A binder for this site on a helix-turn-helix protein from Sphingobacteriaceae faced a mixed chemical problem. Aliphatic side chains and a tyrosine lay among arginines, lysines and acidic residues, so nonpolar surface had to be covered without leaving charged groups cut off from water or a partner.

Target sequence: MNETYRKEMQRIALRIRKVREYKNFSQEYLATKIGISQNAYSKIELGYSKITLDRLFHIAKLLDVDTYELLASKRH

Starting nanobody (VHH) sequence: QVQLVESGGGLVQAGGSLKVSCAASGRSIRNYILAWFRQAPGKEREFVSGIFSLRSIKYADSVKGRFTISRDNTKNTVSLQMDSLKPEDTAVYYCAADNVLSLRPGGIGDFDYWGQGTQVTVSS

All structures and outcomes were obtained by computation, and none by experiment. Residues are numbered sequentially along each chain, not by an antibody scheme. Substitutions were always made in the binder, and each design was built on and compared with the best one so far, termed the reference.

## Design 1

Once R27K, S53P and L101P were made, the predicted interaction was severely undermined. In the starting binder, Arg27 formed a salt bridge with target Glu69, and Ser53 a hydrogen bond with target Asn24. Binder Leu101 lay against target Arg15, Val19, Val65, Glu69, Leu70 and His76, and its backbone bonded to Arg15. The variant could not be placed reliably. Proline restricts the backbone and lacks an amide hydrogen, so either proline may have distorted a contact loop.

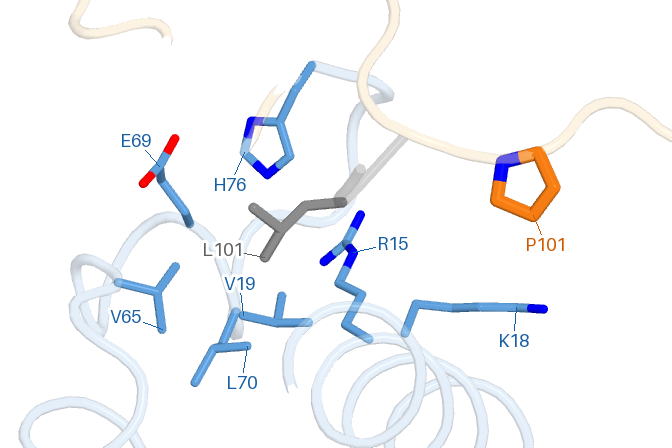
L101P overlaid on the earlier pose near target Arg15, Val19 and Val65, with the old side chain gray, the new one orange and target residues blue. In every panel, a dashed line is a polar contact in that particular model; the text counts only contacts that most of the models share.

## Design 2

The combination of I33H, L101F and S102G was predicted to reduce affinity greatly. Binder Ile33 had only grazed target Tyr22, and binder Ser102 had rested against target Arg75. No dependable pose emerged. A rigid ring may have fitted poorly in place of Leu101, or glycine may have loosened CDR3, but these effects were not separated.

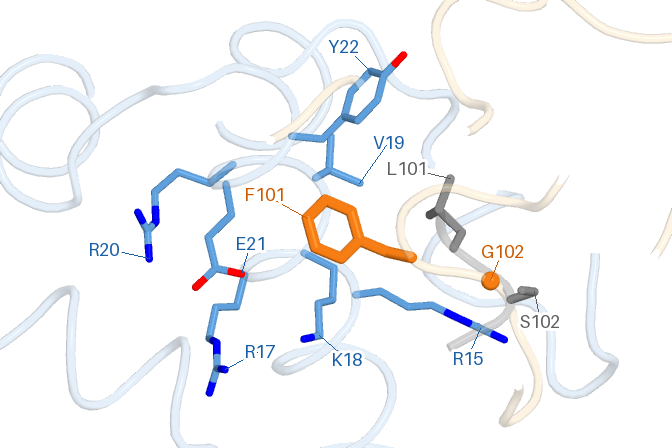
L101F and S102G overlaid on the earlier pose, with target Arg15, Lys18, Val19 and Tyr22.

## Design 3

Binding was modelled for L54A with R55A, which helped it. In CDR2, Ala54 kept the backbone-to-backbone hydrogen bond with target Tyr22 and the contact with target Lys23, giving up leucine's packing against the tyrosine. Binder Ala55 still touched target Asn24, although binder positions 53 and 55 lost their hydrogen bonds to it. These losses did not explain the gain; removing an arginine near a basic surface may have contributed. This design became the reference.

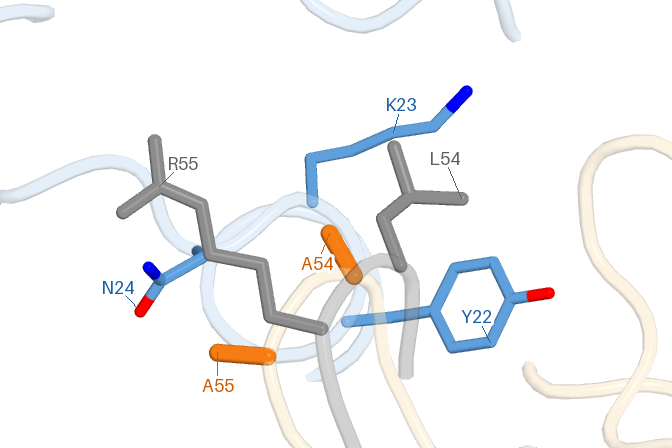
L54A and R55A beside target Tyr22, Lys23 and Asn24.

## Design 4

In predicted binding, Y32T and L101R made the binder far inferior to the reference. Binder Tyr32 had bonded to target Tyr22 through its backbone, and binder Leu101 had covered target Val19, Val65 and Leu70. The new complex was too uncertain to assign contacts. Placing a charge on that nonpolar patch, next to target Arg15, was a plausible cause, though Y32T could have shared responsibility.

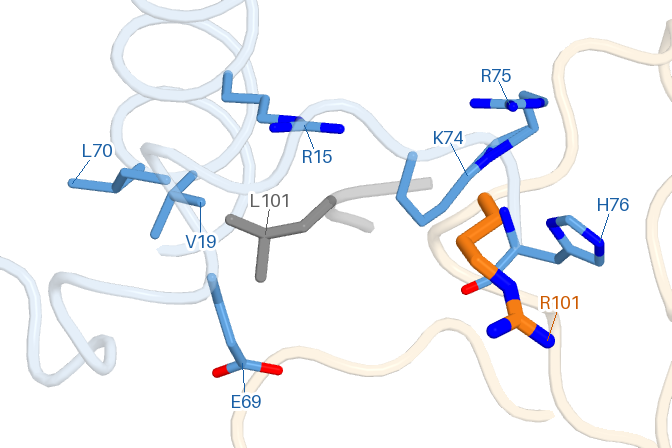
L101R overlaid on the earlier pose, with target Arg15, Val19, Glu69 and Leu70.

## Design 5

The binder with N31K, I33Y and L103E was computed to underperform the reference by a wide margin. Its Asn31 had hydrogen-bonded to target Lys23 and the Asp64 backbone, and its Leu103 had lain along target Leu14, Arg15 and Lys18. No pose was trustworthy. Lysine may have been repelled by target Lys23, glutamate may have replaced leucine's nonpolar packing poorly, and tyrosine added bulk near target Tyr22.

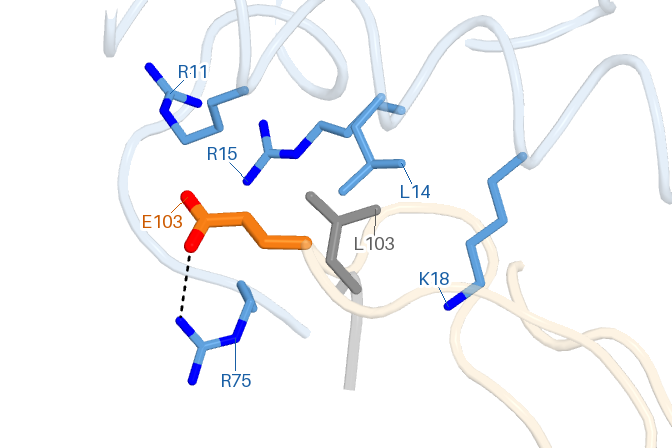
L103E with target Arg11, Leu14, Arg15 and Lys18.

## Design 6

With N31H and A55T in place, the modelled interaction was much weaker. Binder His31 bonded to the backbone of target Leu63 and Asp64 and touched Val65, but lacked asparagine's bond to target Lys23. Binder Thr55 met target Asn24 as alanine had. Elsewhere, binder Arg30 lost its salt bridge to target Asp66, while binder Arg104 came against target Arg75, a like charge. The new contacts apparently failed to make up for the polar pairings lost.

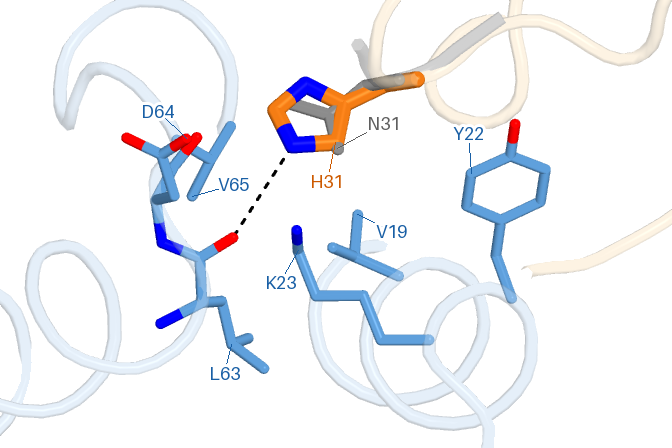
N31H with target Lys23, Leu63, Asp64 and Val65.

## Design 7

Together, R27K, Y32F and N99S were an affinity-enhancing change in the prediction. Binder position 27 exchanged a salt bridge with target Glu69 for a hydrogen bond to target His76. Binder Ser99 also met that histidine, whereas Asn99 had only brushed target Glu69. Binder Phe32 retained the backbone bond to target Tyr22, which needed no side-chain hydroxyl, and binder Leu103 gained contact with target Arg11. No single substitution could be credited, and all three were carried forward.

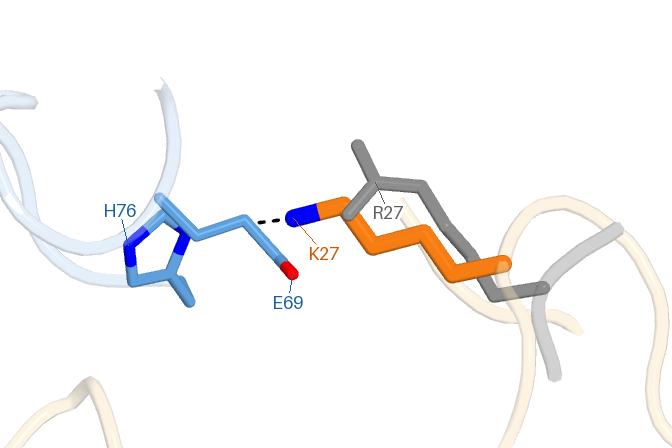
R27K with target Glu69 and His76.

## Design 8

Binding was computed for S102D with I108F, which hurt it substantially. Binder Asp102 kept serine's contact with target Arg75 and added a salt bridge, and binder Leu101 gained contact with target Leu70. Binder position 108 made no persistent contact before or after. The contacts therefore did not account for the loss, although the cost of partly desolvating a carboxylate can exceed the return from a salt bridge.

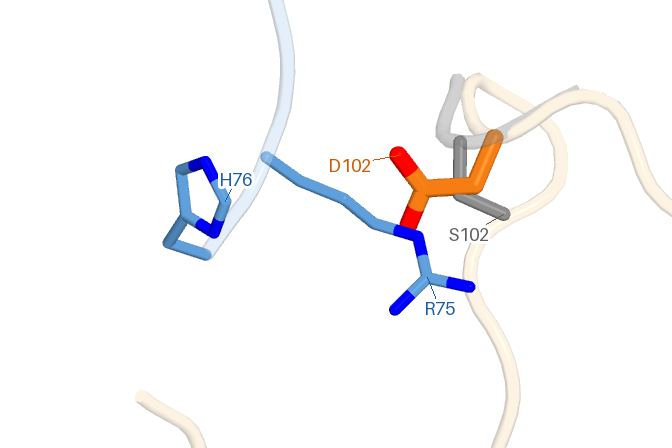
S102D with target Arg75 and His76.

## Design 9

S53T, L101F and L103I left the binder far below the reference in expected affinity. Binder Ser53 had touched target Tyr22, while the two leucines had spanned a surface including target Arg11, Leu14, Arg15, Val19 and Val65. The variant found no well-defined pose. This second loss involving Phe101 suggested a poor fit for the ring, but the two β-branched replacements could also have disturbed packing.

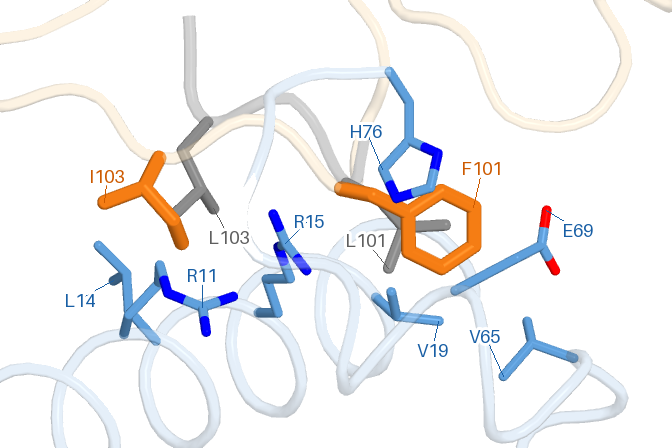
L101F and L103I with target Arg11, Leu14, Arg15, Val19 and Val65.

## Design 10

The binder carrying F52Y, S53L and V100A was predicted to fall far short of the reference. All three positions had bordered target Tyr22, Phe52 only marginally, and binder Val100 had also met target Lys18 and Val19. The new contacts could not be established. Alanine may have left a gap against the helix, while leucine may have crowded a space suited to serine.

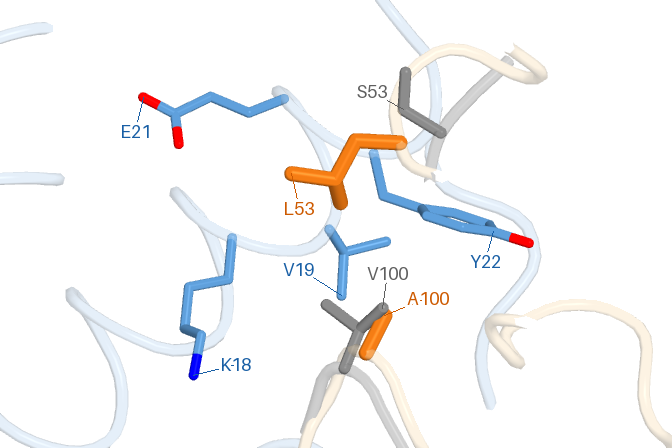
V100A and S53L with target Lys18, Val19, Glu21 and Tyr22.

## Design 11

Once L101R and Y113L were introduced, the computed interaction deteriorated sharply. Binder Tyr113 had scarcely reached target His76, whereas binder Leu101 had been packed extensively, including against target Val19 and Val65. As in design 4, no reliable complex was obtained. That recurrence with a different accompanying substitution supported the inference that arginine was unsuited to this nonpolar patch.

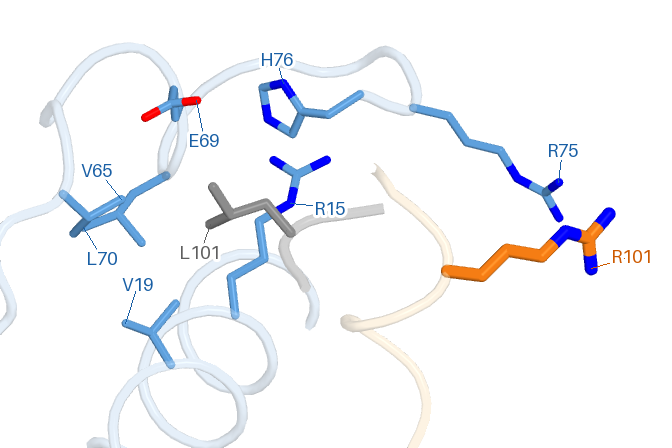
L101R overlaid on the earlier pose, with target Arg15, Val19, Val65 and Glu69.

## Design 12

The pair A55Y and Y113M was modelled as an affinity-reducing change. Binder Tyr55 lay against target Asn24, as alanine had, and found no further partner for its ring. Binder Met113 lost tyrosine's faint contact with target His76. These small differences offered no clear explanation for the decline.

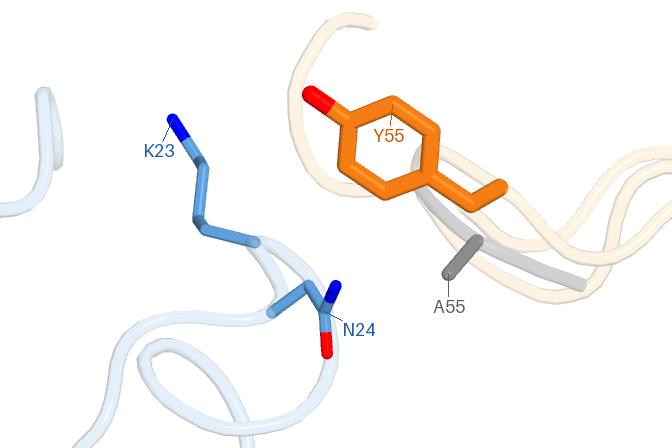
A55Y with target Lys23 and Asn24.

## Design 13

Binding was evaluated for F32L with L101I, which were predicted to impair it greatly. Binder Leu32 preserved the backbone bond to target Tyr22. Binder Ile101 still touched target Arg15 and Glu69, but lost the backbone bond to that arginine and the packing against target Val19, Val65 and His76. Because isoleucine is an isomer of leucine that branches closer to the backbone, shape seemed to matter beyond hydrophobicity, although losing the ring of binder Phe32 may also have counted.

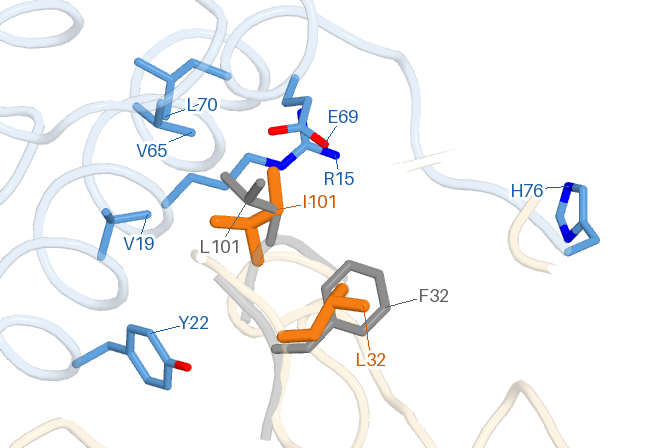
L101I and F32L with target Arg15, Val19, Tyr22, Val65 and Glu69.

## Design 14

In terms of predicted binding, D98R and I108F made the binder superior to the reference. Neither CDR3 position held a lasting contact with the target before or after, so any effect was presumably indirect, perhaps through loop conformation. I108F had also appeared in design 8, on the same reference, so the opposite outcomes reflected its partner substitutions; its own contribution remained unknown. Both D98R and I108F entered the reference.

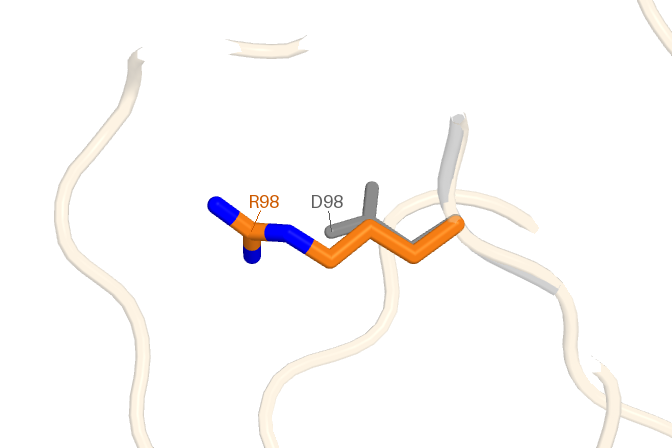
D98R, with no target residue near enough to be drawn.

## Design 15

The binder with A54W and V100Y was predicted to underperform the reference severely. Binder Ala54 had sat backbone to backbone with target Tyr22, and binder Val100 had fitted against target Lys18, Val19 and Tyr22. The variant's placement was uncertain. Either large aromatic group could have prevented such a close approach to the helix.

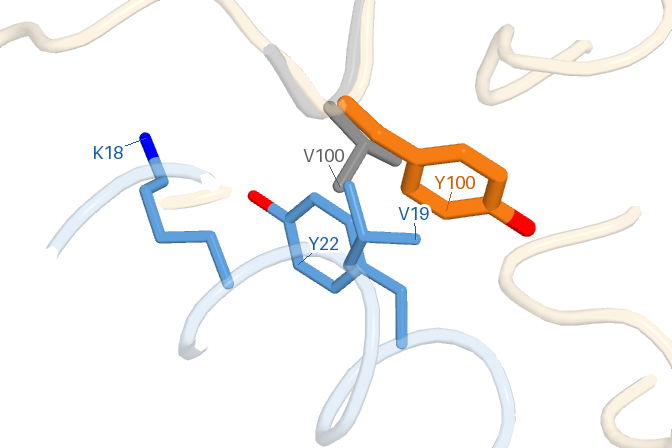
V100Y with target Lys18, Val19 and Tyr22.

## Design 16

After F52P, S53K and A54L were made, the modelled interaction was greatly weakened. None of the three positions stayed in steady contact, which removed the backbone bond to target Tyr22 and their packing against it and target Lys23. Binder Ala55 also left target Asn24. Leucine had been accommodated at position 54 in the starting binder, so proline or lysine was the likelier reason that CDR2 disengaged.

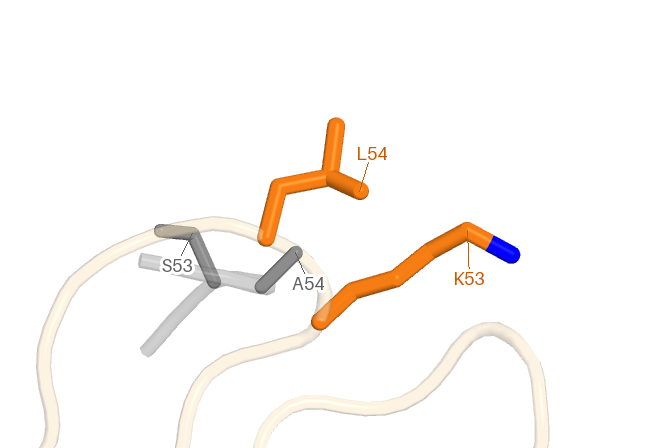
A54L and S53K, with the old binder overlaid on the new pose and no target residue near enough to be drawn.

## Resulting binder and site preferences

Design 14 was the best overall and was predicted to bind far better than the starting nanobody, with a confidently modelled interface. It carried R27K, Y32F, L54A, R55A, D98R, N99S and I108F.

Final sequence: QVQLVESGGGLVQAGGSLKVSCAASGKSIRNFILAWFRQAPGKEREFVSGIFSAASIKYADSVKGRFTISRDNTKNTVSLQMDSLKPEDTAVYYCAARSVLSLRPGGFGDFDYWGQGTQVTVSS

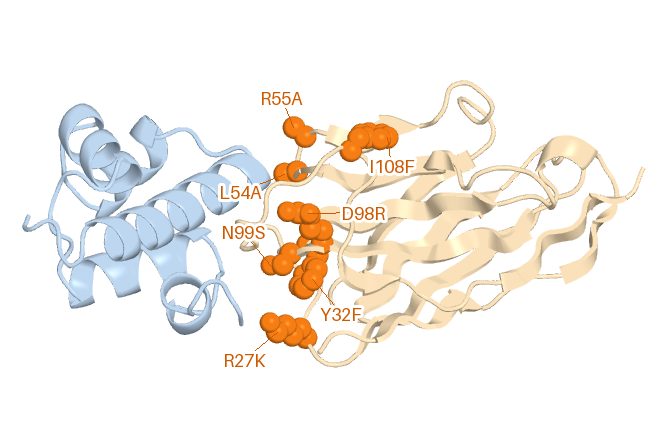
The final complex, with the target pale blue, the binder pale orange and side chains differing from the start as orange spheres.

The predictions favored an aliphatic core in CDR3: Val100 against target Lys18, Val19 and Tyr22; Leu101 against target Arg15, Val19, Val65 and Glu69; and Leu103 along target Arg11, Leu14, Arg15 and Lys18. Every design that altered this core fared far worse, although each also carried other substitutions.

Around the core, they favored small CDR2 residues (Ser53, Ala54 and Ala55) beside target Tyr22 to Asn24. That tyrosine also formed hydrogen bonds with binder Arg71 and the backbones of binder Phe32 and Ala54. In CDR1, the favored polar partners were Arg30 for target Asp64 and Asp66, and Asn31 for target Lys23 and the Asp64 backbone.

Changes to avoid, by the same predictions, included proline, charge, a ring or β-branching at binder position 101, a much smaller or larger residue at 100, larger residues at 31, acidic residues at 102 or 103, and bulk or proline in CDR2. The predicted gains came from changes around and away from the core, with Val100, Leu101 and Leu103 left intact.